Biochemist: How does a binder grip a patch where exposed hydrocarbon lies among charged side chains? It has to cover the greasy part without stranding those charges away from water. Our target is an acyl carrier protein from an Actinomycetes bacterium, and we begin with a helical minibinder of 78 residues.

Target sequence: MTDVESRIRDFIREEILFRRRSVVLTADTELGNGLMDSLGMARLISFLEQEFDIEIEHADLVPANFSTVRDIEALISRKLEAA

Starting binder: MEEVVRRLREMLERNRERVRREGATPLDELLLRAAEEFIRAVEEGEEEALRIVAEGLRERNDEMMLNVGIVFRARRLQ

Here is the predicted structure of the unmutated complex.
């Protein structure tokens, strides 16, 4: 588990899913399967930009990049390498 | 386009209800305002809002459509 991955999981667990403690959140848990609503996802995107000092562009906002924490971590790594 | 707007408003109401139930923060209030402004932009035919809707329809992903719309509008508000 990478540092980036763990920071993303911690945010989701503590700030988005804080009232759903029975949910098991792993790097491969499907985020769009009713786990988060659109407002929760928007909060996550704001966190990612601020936490990692990146800009998530419209072209990045596709389902494949946000299906799991692992997918998000891969996106973040790509953005950090391009910076 | 009336059908898409109806679906977006239904989704927004479900998000609003959850936030009220769990306790709204100042960030939640900003994002809820951004969501309303995005949906209004779709109703008014704003070009960027329509592009977001078109992409969401192509991907068959109403949740992504709304969350992208929220993020894009929130940047304009702050």
């Amino acid at each position: 588990m990478t540092d980036v991955e763990s920071r993303i999981r911690d945010f989701i667990r503590e700030e988005i899913l804080f009232r759903r403690r029975s949910v098991v959140l792993t790097a491969d848990t499907e985020l769009g399967n009713g786990l988060m609503d659109s407002l929760g996802m928007a909060r996550l995107i704001s966190f990612l930009e601020q936490e990692f000092d990146i800009e998530i562009e419209h072209a990045d906002l596709v389902p494949a990049n946000f299906s799991t924490v692992r997918d998000i971590e891969a996106l973040i790594s790509r953005k950090l390498e391009a910076a | 386009m009336e059908e898409v707007v109806r679906r977006l408003r239904e989704m927004l109401e479900r998000n609003r209800e959850r936030v009220r139930r769990e306790g709204a923060t100042p960030l939640d209030e900003l994002l809820l305002r951004a969501a309303e402004e995005f949906i209004r932009a779709v109703e008014e035919g704003e070009e960027e809002a329509l592009r977001i809707v078109a992409e969401g329809l192509r991907e068959r992903n109403d949740e992504m459509m709304l969350n992208v719309g929220i993020v894009f509008r929130a940047r304009r508000l702050q």

Structural biologist: The structures and binding effects are all model predictions, so experiments could tell a different story. Each mutant is built on the incumbent, the best design so far, and its edits are kept only if it improves on that design.

Biochemist: What happens with E48V and M64S in the binder?

Structural biologist: E48, in helix 3, grazes target H58, while M64, in helix 4, rests on target V62 and P63. Computed binding goes down, and the mutant cannot be placed reliably. Serine probably offers too little hydrocarbon to cover that pair, though either edit could be responsible.

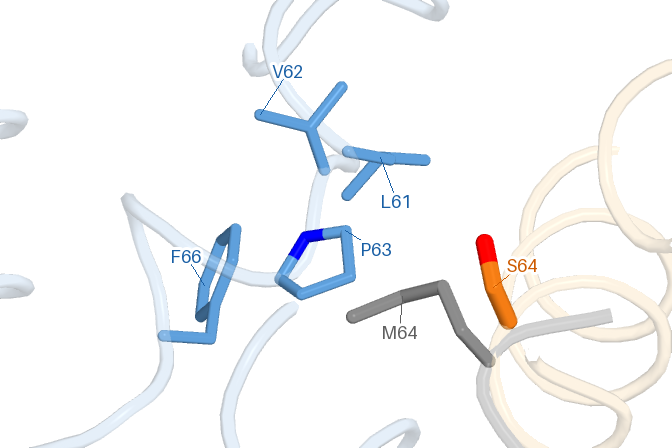
M64S near target L61, V62, P63 and F66, with the old side chain gray, the new one orange and target residues blue. Each close-up shows one of several predicted models, with close polar atoms joined by dashes; the discussion ignores those that don't recur across predictions.

Biochemist: How about N15Y with E59S?

Structural biologist: N15, in helix 1, lies against target D37 and L39 and hydrogen-bonds to the L39 backbone. E59, in helix 3, touches target P63. This is a predicted loss, with an uncertain pose. A tyrosine ring may be unable to reproduce the small amide's backbone bond.

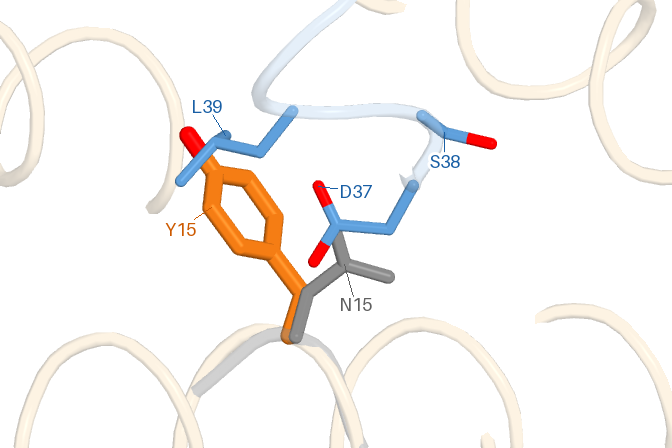
N15Y, laid onto the earlier design's pose, beside target D37, S38 and L39.

Biochemist: And L31A with L66I?

Structural biologist: L31 reaches from helix 2 to target L39, A42 and R43, and L66 in helix 4 meets target S38. Predicted binding is weaker. No dependable arrangement emerges, but alanine would plausibly leave a gap where leucine fits.

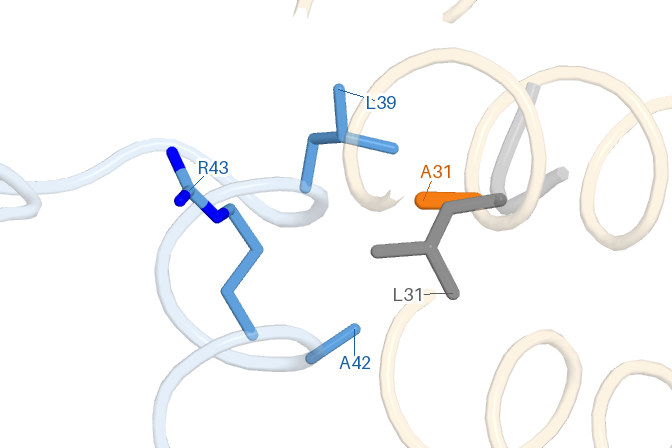
L31A, overlaid on the earlier pose, with target L39, A42 and R43.

Biochemist: What do L32P and E48L do?

Structural biologist: L32, in helix 2, leans on target L39, and E48 has its glancing contact with target H58. The predicted loss is large, and the geometry is unresolved. I suspect proline, which lacks the backbone NH that a helix needs.

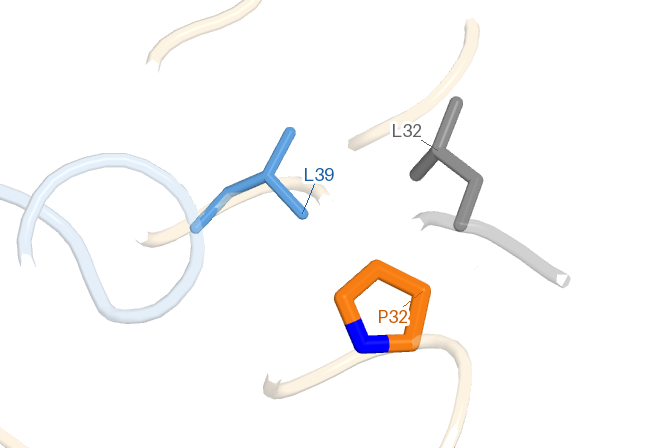
L32P, superimposed on the earlier pose, next to target L39.

Biochemist: Suppose we take N15M and E63D.

Structural biologist: N15 has its bond to the target L39 backbone, and the backbone of E63, in helix 4, bonds to target S38. The pair is expected to reduce affinity, with no trustworthy pose. Methionine cannot stand in for an amide, and aspartate is a poorer helix former than glutamate, so both might contribute.

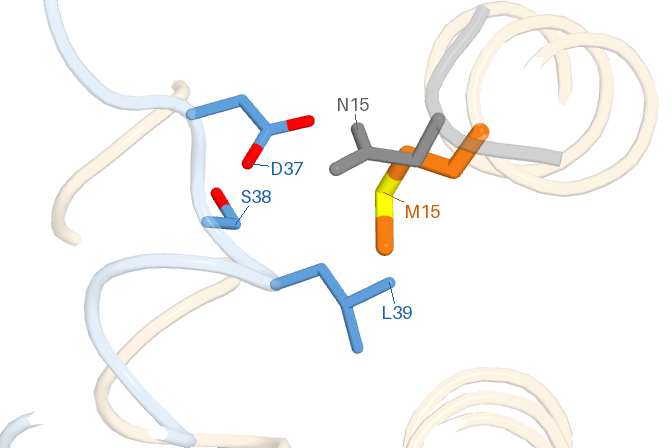
N15M alongside target D37, S38 and L39.

Biochemist: What of L27W and I70V?

Structural biologist: L27, in helix 2, just brushes target R43. I70, in helix 4, sits against target S38, L39 and A42. Computed binding drops, and the placement is doubtful. Valine may leave that spot underfilled, or tryptophan may crowd the edge.

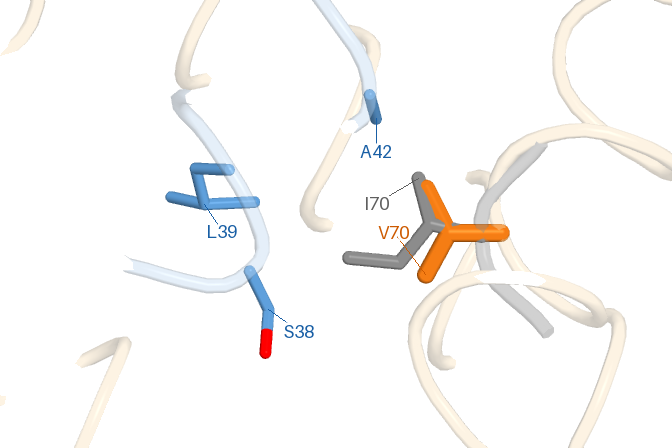
I70V with target S38, L39 and A42.

Biochemist: How does D28Y with E48N fare?

Structural biologist: D28, in helix 2, forms a salt bridge with target R43, while E48 skims target H58. Predicted binding is essentially unchanged, so the incumbent stays. Y28 only grazes target L39, N48 has no lasting contact, and the binder shifts. Its L27 reaches target L39, and its I52 and E55 reach target P63, while N15 and R18 lose some contacts around target D37. Those trades may cancel out.

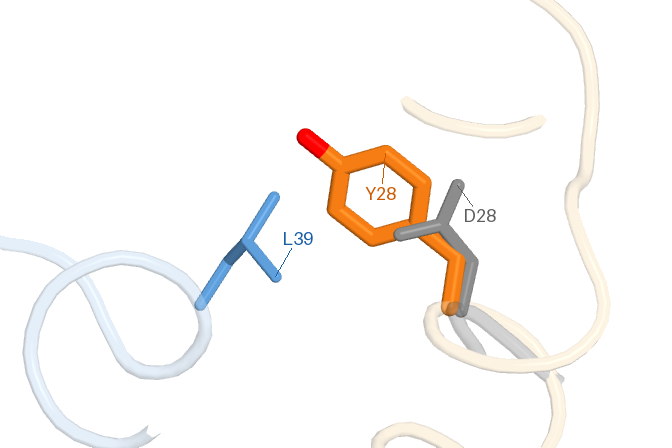
D28Y near target L39, with the old binder laid onto the new pose.

Biochemist: What about R18N and L31I?

Structural biologist: R18, in helix 1, makes a salt bridge with target D37, and L31 covers target L39, A42 and R43. Together they give a predicted loss without a settled pose. Asparagine gives up the charge pairing, and isoleucine branches closer to the backbone than leucine, which may spoil the fit.

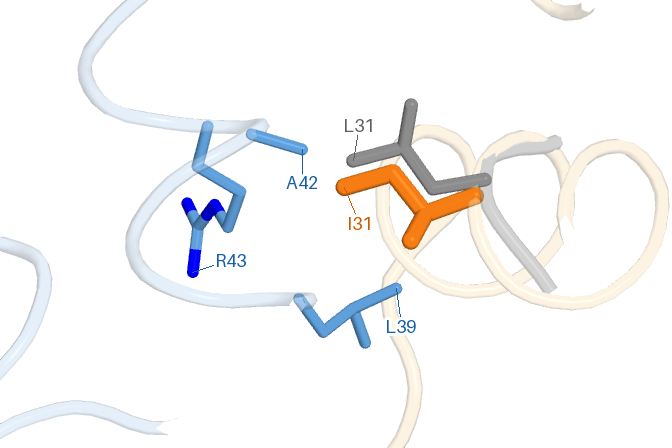
L31I, placed on the earlier pose, facing target L39, A42 and R43.

Biochemist: And tryptophans in helix 4, V71W and R75W?

Structural biologist: V71 nestles against target A42 and I45. R75 pairs with target E49 and hydrogen-bonds to the target I56 backbone. Predicted binding weakens, and the new contacts cannot be trusted. Likely costs are crowding at 71 and the missing positive charge at 75.

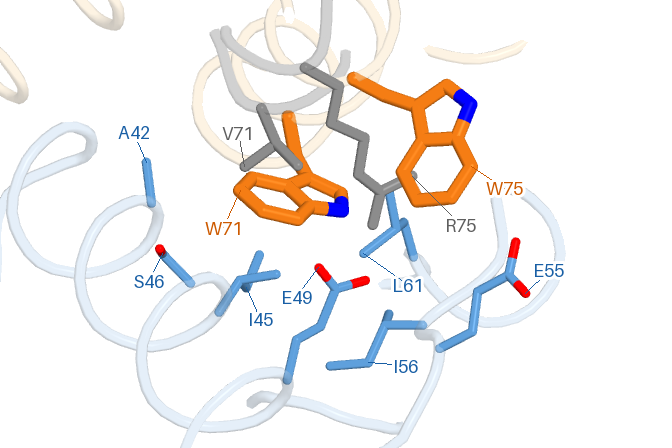
V71W and R75W among target A42, I45, E49 and I56.

Biochemist: What comes of R18P with M64L?

Structural biologist: R18 holds target D37, and M64 covers target V62 and P63. Computed binding falls, again with an unclear pose. Proline removes the salt bridge and may distort helix 1, so this says little about leucine at 64.

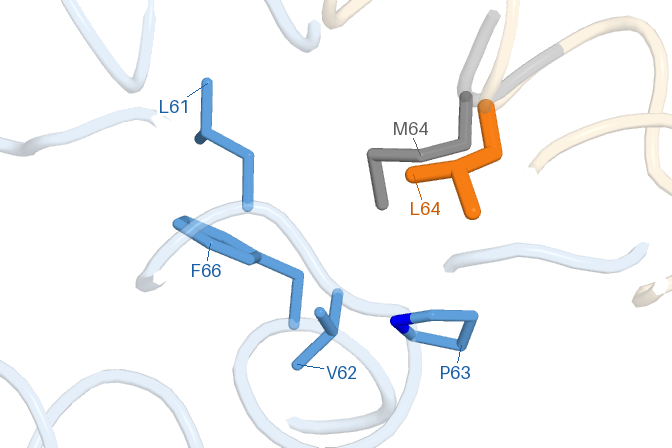
M64L near target L61, V62, P63 and F66.

Biochemist: How do R20E and N67L turn out?

Structural biologist: R20, in helix 1, has no persistent target contact. N67, in helix 4, lies against target S38 and M41. The result is a large predicted gain, and this mutant becomes the incumbent. L67 fits against target M41, A42 and I45, while E20 remains out of contact. Binder V19 now meets target L39 and V71 meets target L61, although I70 and V71 leave target A42. Replacing an amide with hydrocarbon on a nonpolar surface is the likeliest explanation, but the charge reversal could also contribute.

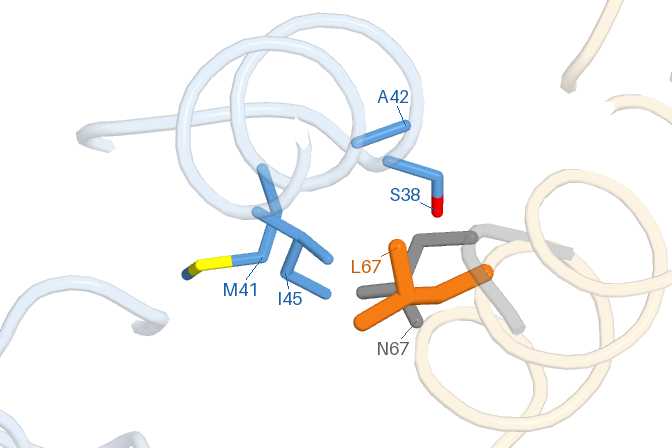
N67L with target S38, M41, A42 and I45.

Biochemist: On that background, what about E48L and R73F?

Structural biologist: E48 only skims target H58, and R73, in helix 4, makes no steady contact. Computed binding goes up, so both edits carry forward. Neither new side chain engages the target consistently, though binder I70 regains target A42. The contacts do not really explain this gain. Since E48L appears here too, proline looks more responsible for the earlier loss with L32P.

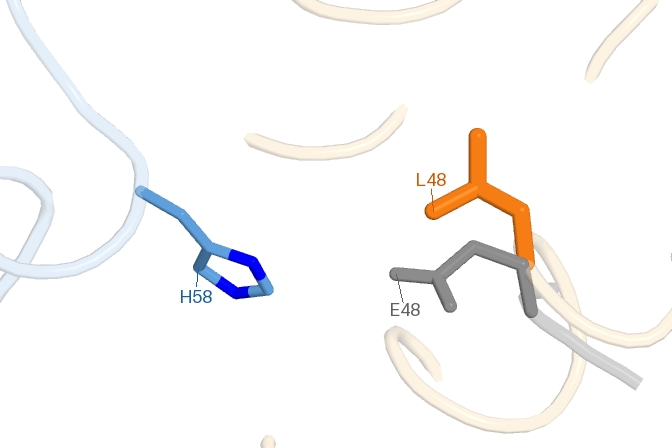
E48L and target H58.

Biochemist: What follows from N15L and E22Q?

Structural biologist: N15 bonds to the target L39 backbone. E22, in helix 1, lies against target R19 and makes a backbone hydrogen bond with it. Predicted binding is much weaker. L15 and Q22 keep their neighbors but lose those bonds, and binder V19 and L32 come away from target L39. As with tyrosine and methionine at 15, the missing amide may matter, as may the lost negative charge at 22.

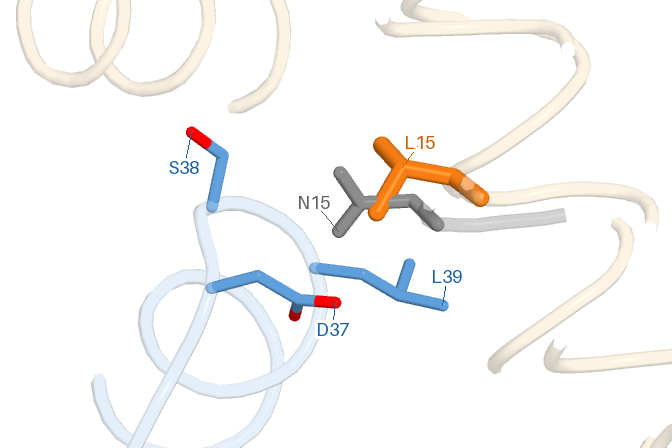
L15 replacing asparagine in N15L, beside target D37, S38 and L39.

Biochemist: And L67Y with F72Y?

Structural biologist: L67 touches target M41, A42 and I45, and F72, also in helix 4, rests on target H58. These edits are expected to reduce affinity. Y67 trades target A42 for S38, while Y72 adds a hydrogen bond to the target H58 backbone and a contact with target L61. Perhaps the ring fits poorly enough at 67 to outweigh those additions.

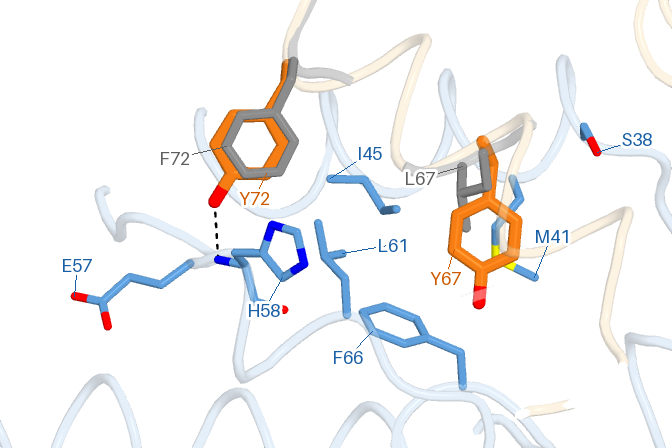
L67Y and F72Y with target S38, M41, I45, H58 and L61.

Biochemist: What is the effect of A34G and F72E?

Structural biologist: A34, in helix 2, has no regular target contact, and F72 lies on target H58. Predicted binding is stronger, making this the incumbent. E72 stays against the histidine and hydrogen-bonds to it, G34 remains out of contact, and binder E22 loses its backbone bond to target R19. A carboxylate may suit the polar imidazole better than either aromatic ring, although glycine's share is unknown.

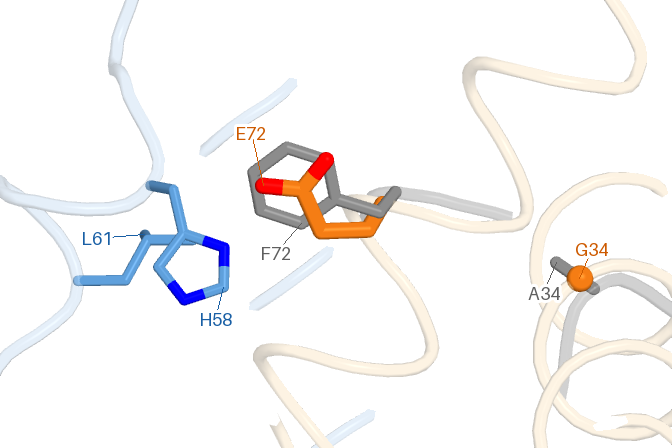
F72E and A34G, shown with target H58 and L61.

Biochemist: How does E22Q behave with L67F?

Structural biologist: E22 still touches target R19, and L67 occupies the target M41, A42 and I45 patch. Computed binding goes down. Q22 loses steady contact, and F67 meets target S38, M41 and F66 while leaving A42 and I45. Weaker attraction to the arginine and a displaced ring are both plausible causes.

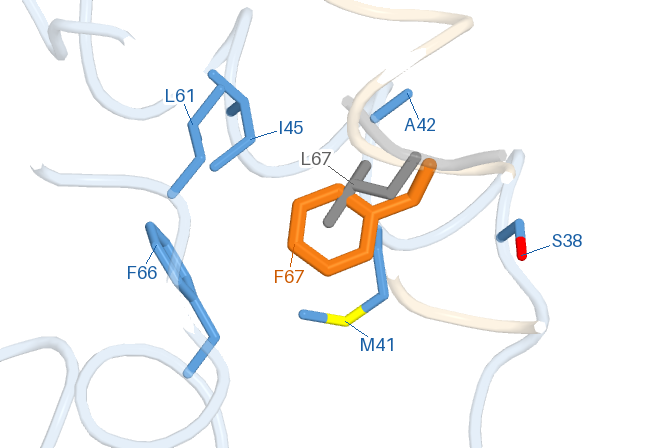
L67F amid target S38, M41, A42, I45 and F66.

Biochemist: And L67F with L32M?

Structural biologist: L32 rests on target L39, with L67 on the same patch as before. This too is a predicted loss. M32 keeps its contact, but binder L31 loses target L39, and F67 touches target S38, M41 and I45. Every ring tried at 67 gives up target A42, suggesting that leucine's shape fits better, though none is tested alone.

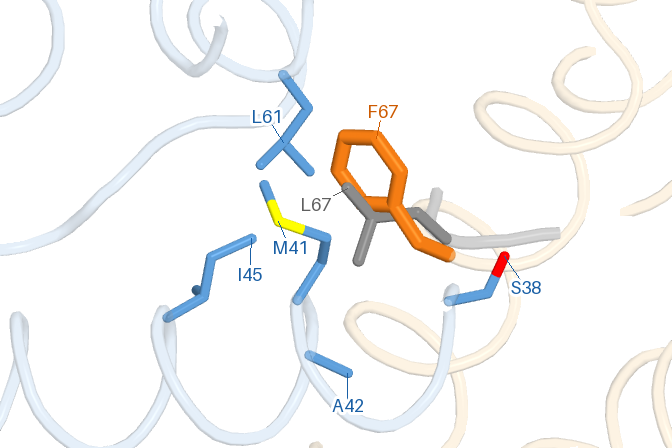
L67F beside target S38, M41, A42 and I45.

Biochemist: What do V19Y and M64V bring?

Structural biologist: Binder V19, in helix 1, touches target L39, and M64 spans target V62 and P63. Computed binding falls sharply. Y19 keeps its contact, adds target R43 and bonds to the target G40 backbone, but V64 retains only target P63. Methionine's reach may be what serine, leucine and valine all lack, although the bulky tyrosine could carry its own cost.

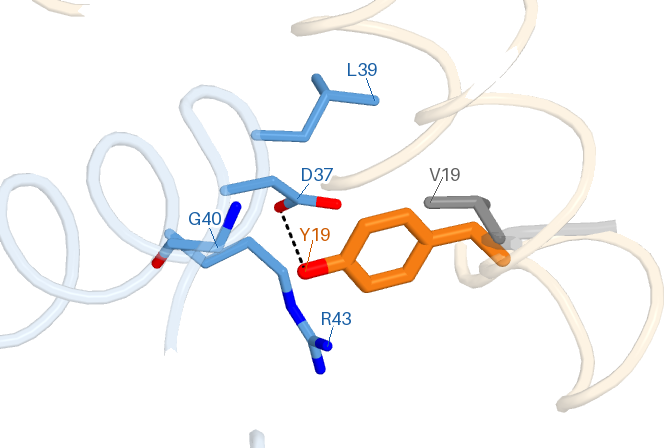
V19Y near target D37, L39, G40 and R43.

Biochemist: What about E22P with L66Y?

Structural biologist: E22 contacts target R19, and binder L66 contacts target S38. The pair is expected to reduce affinity greatly. Y66 stays on the serine, but P22 has no stable contact. Binder N15 exchanges its bond to the target L39 backbone for one to target D37, and R18 no longer lies against that aspartate. Proline may disturb helix 1 while also removing the charge.

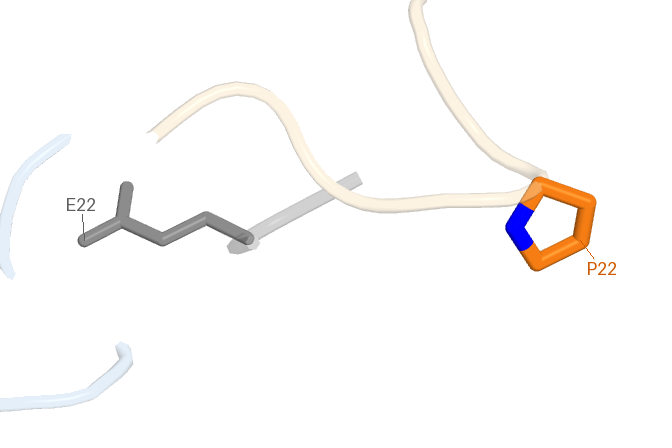
E22P, with the old binder laid onto the new pose and no target residue near enough to draw.

Biochemist: Which design comes out best overall?

Structural biologist: The one carrying R20E, A34G, E48L, N67L, F72E and R73F. Its predicted binding is far stronger than the starting binder's, and its interface is modelled with confidence.

Final binder: MEEVVRRLREMLERNRERVEREGATPLDELLLRGAEEFIRAVEEGEELALRIVAEGLRERNDEMMLLVGIVEFARRLQ

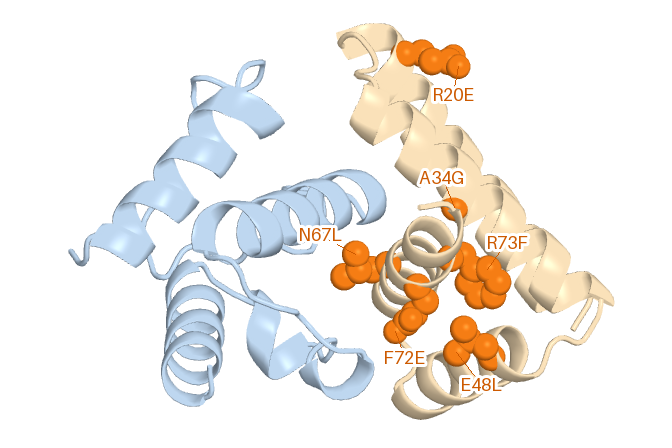
The whole final complex, with the target pale blue, the binder pale orange and side chains that differ from the start as orange spheres.

Biochemist: So what does this target want from a binder?

Structural biologist: The predictions favor a closely fitted, aliphatic center. Binder L67, I70 and V71 cover the target helix bearing L39, M41, A42 and I45. Binder V19, L31 and L32 gather around target L39, and the long, flexible M64 reaches target V62 and P63.

Around that center, they favor matched polar partners: the amide of binder N15 for the target L39 backbone, binder R18 and R75 for target D37 and E49, and binder E22 and E72 for target R19 and H58. Binder D28 pairs with target R43 but appears more replaceable.

Because the edits come in pairs, each single preference is an inference. With that caveat, the predictions argue against rings at binder 67 and 71, shorter side chains at 31, 64 and 70, giving up the amide at 15, and proline in the contacting helices.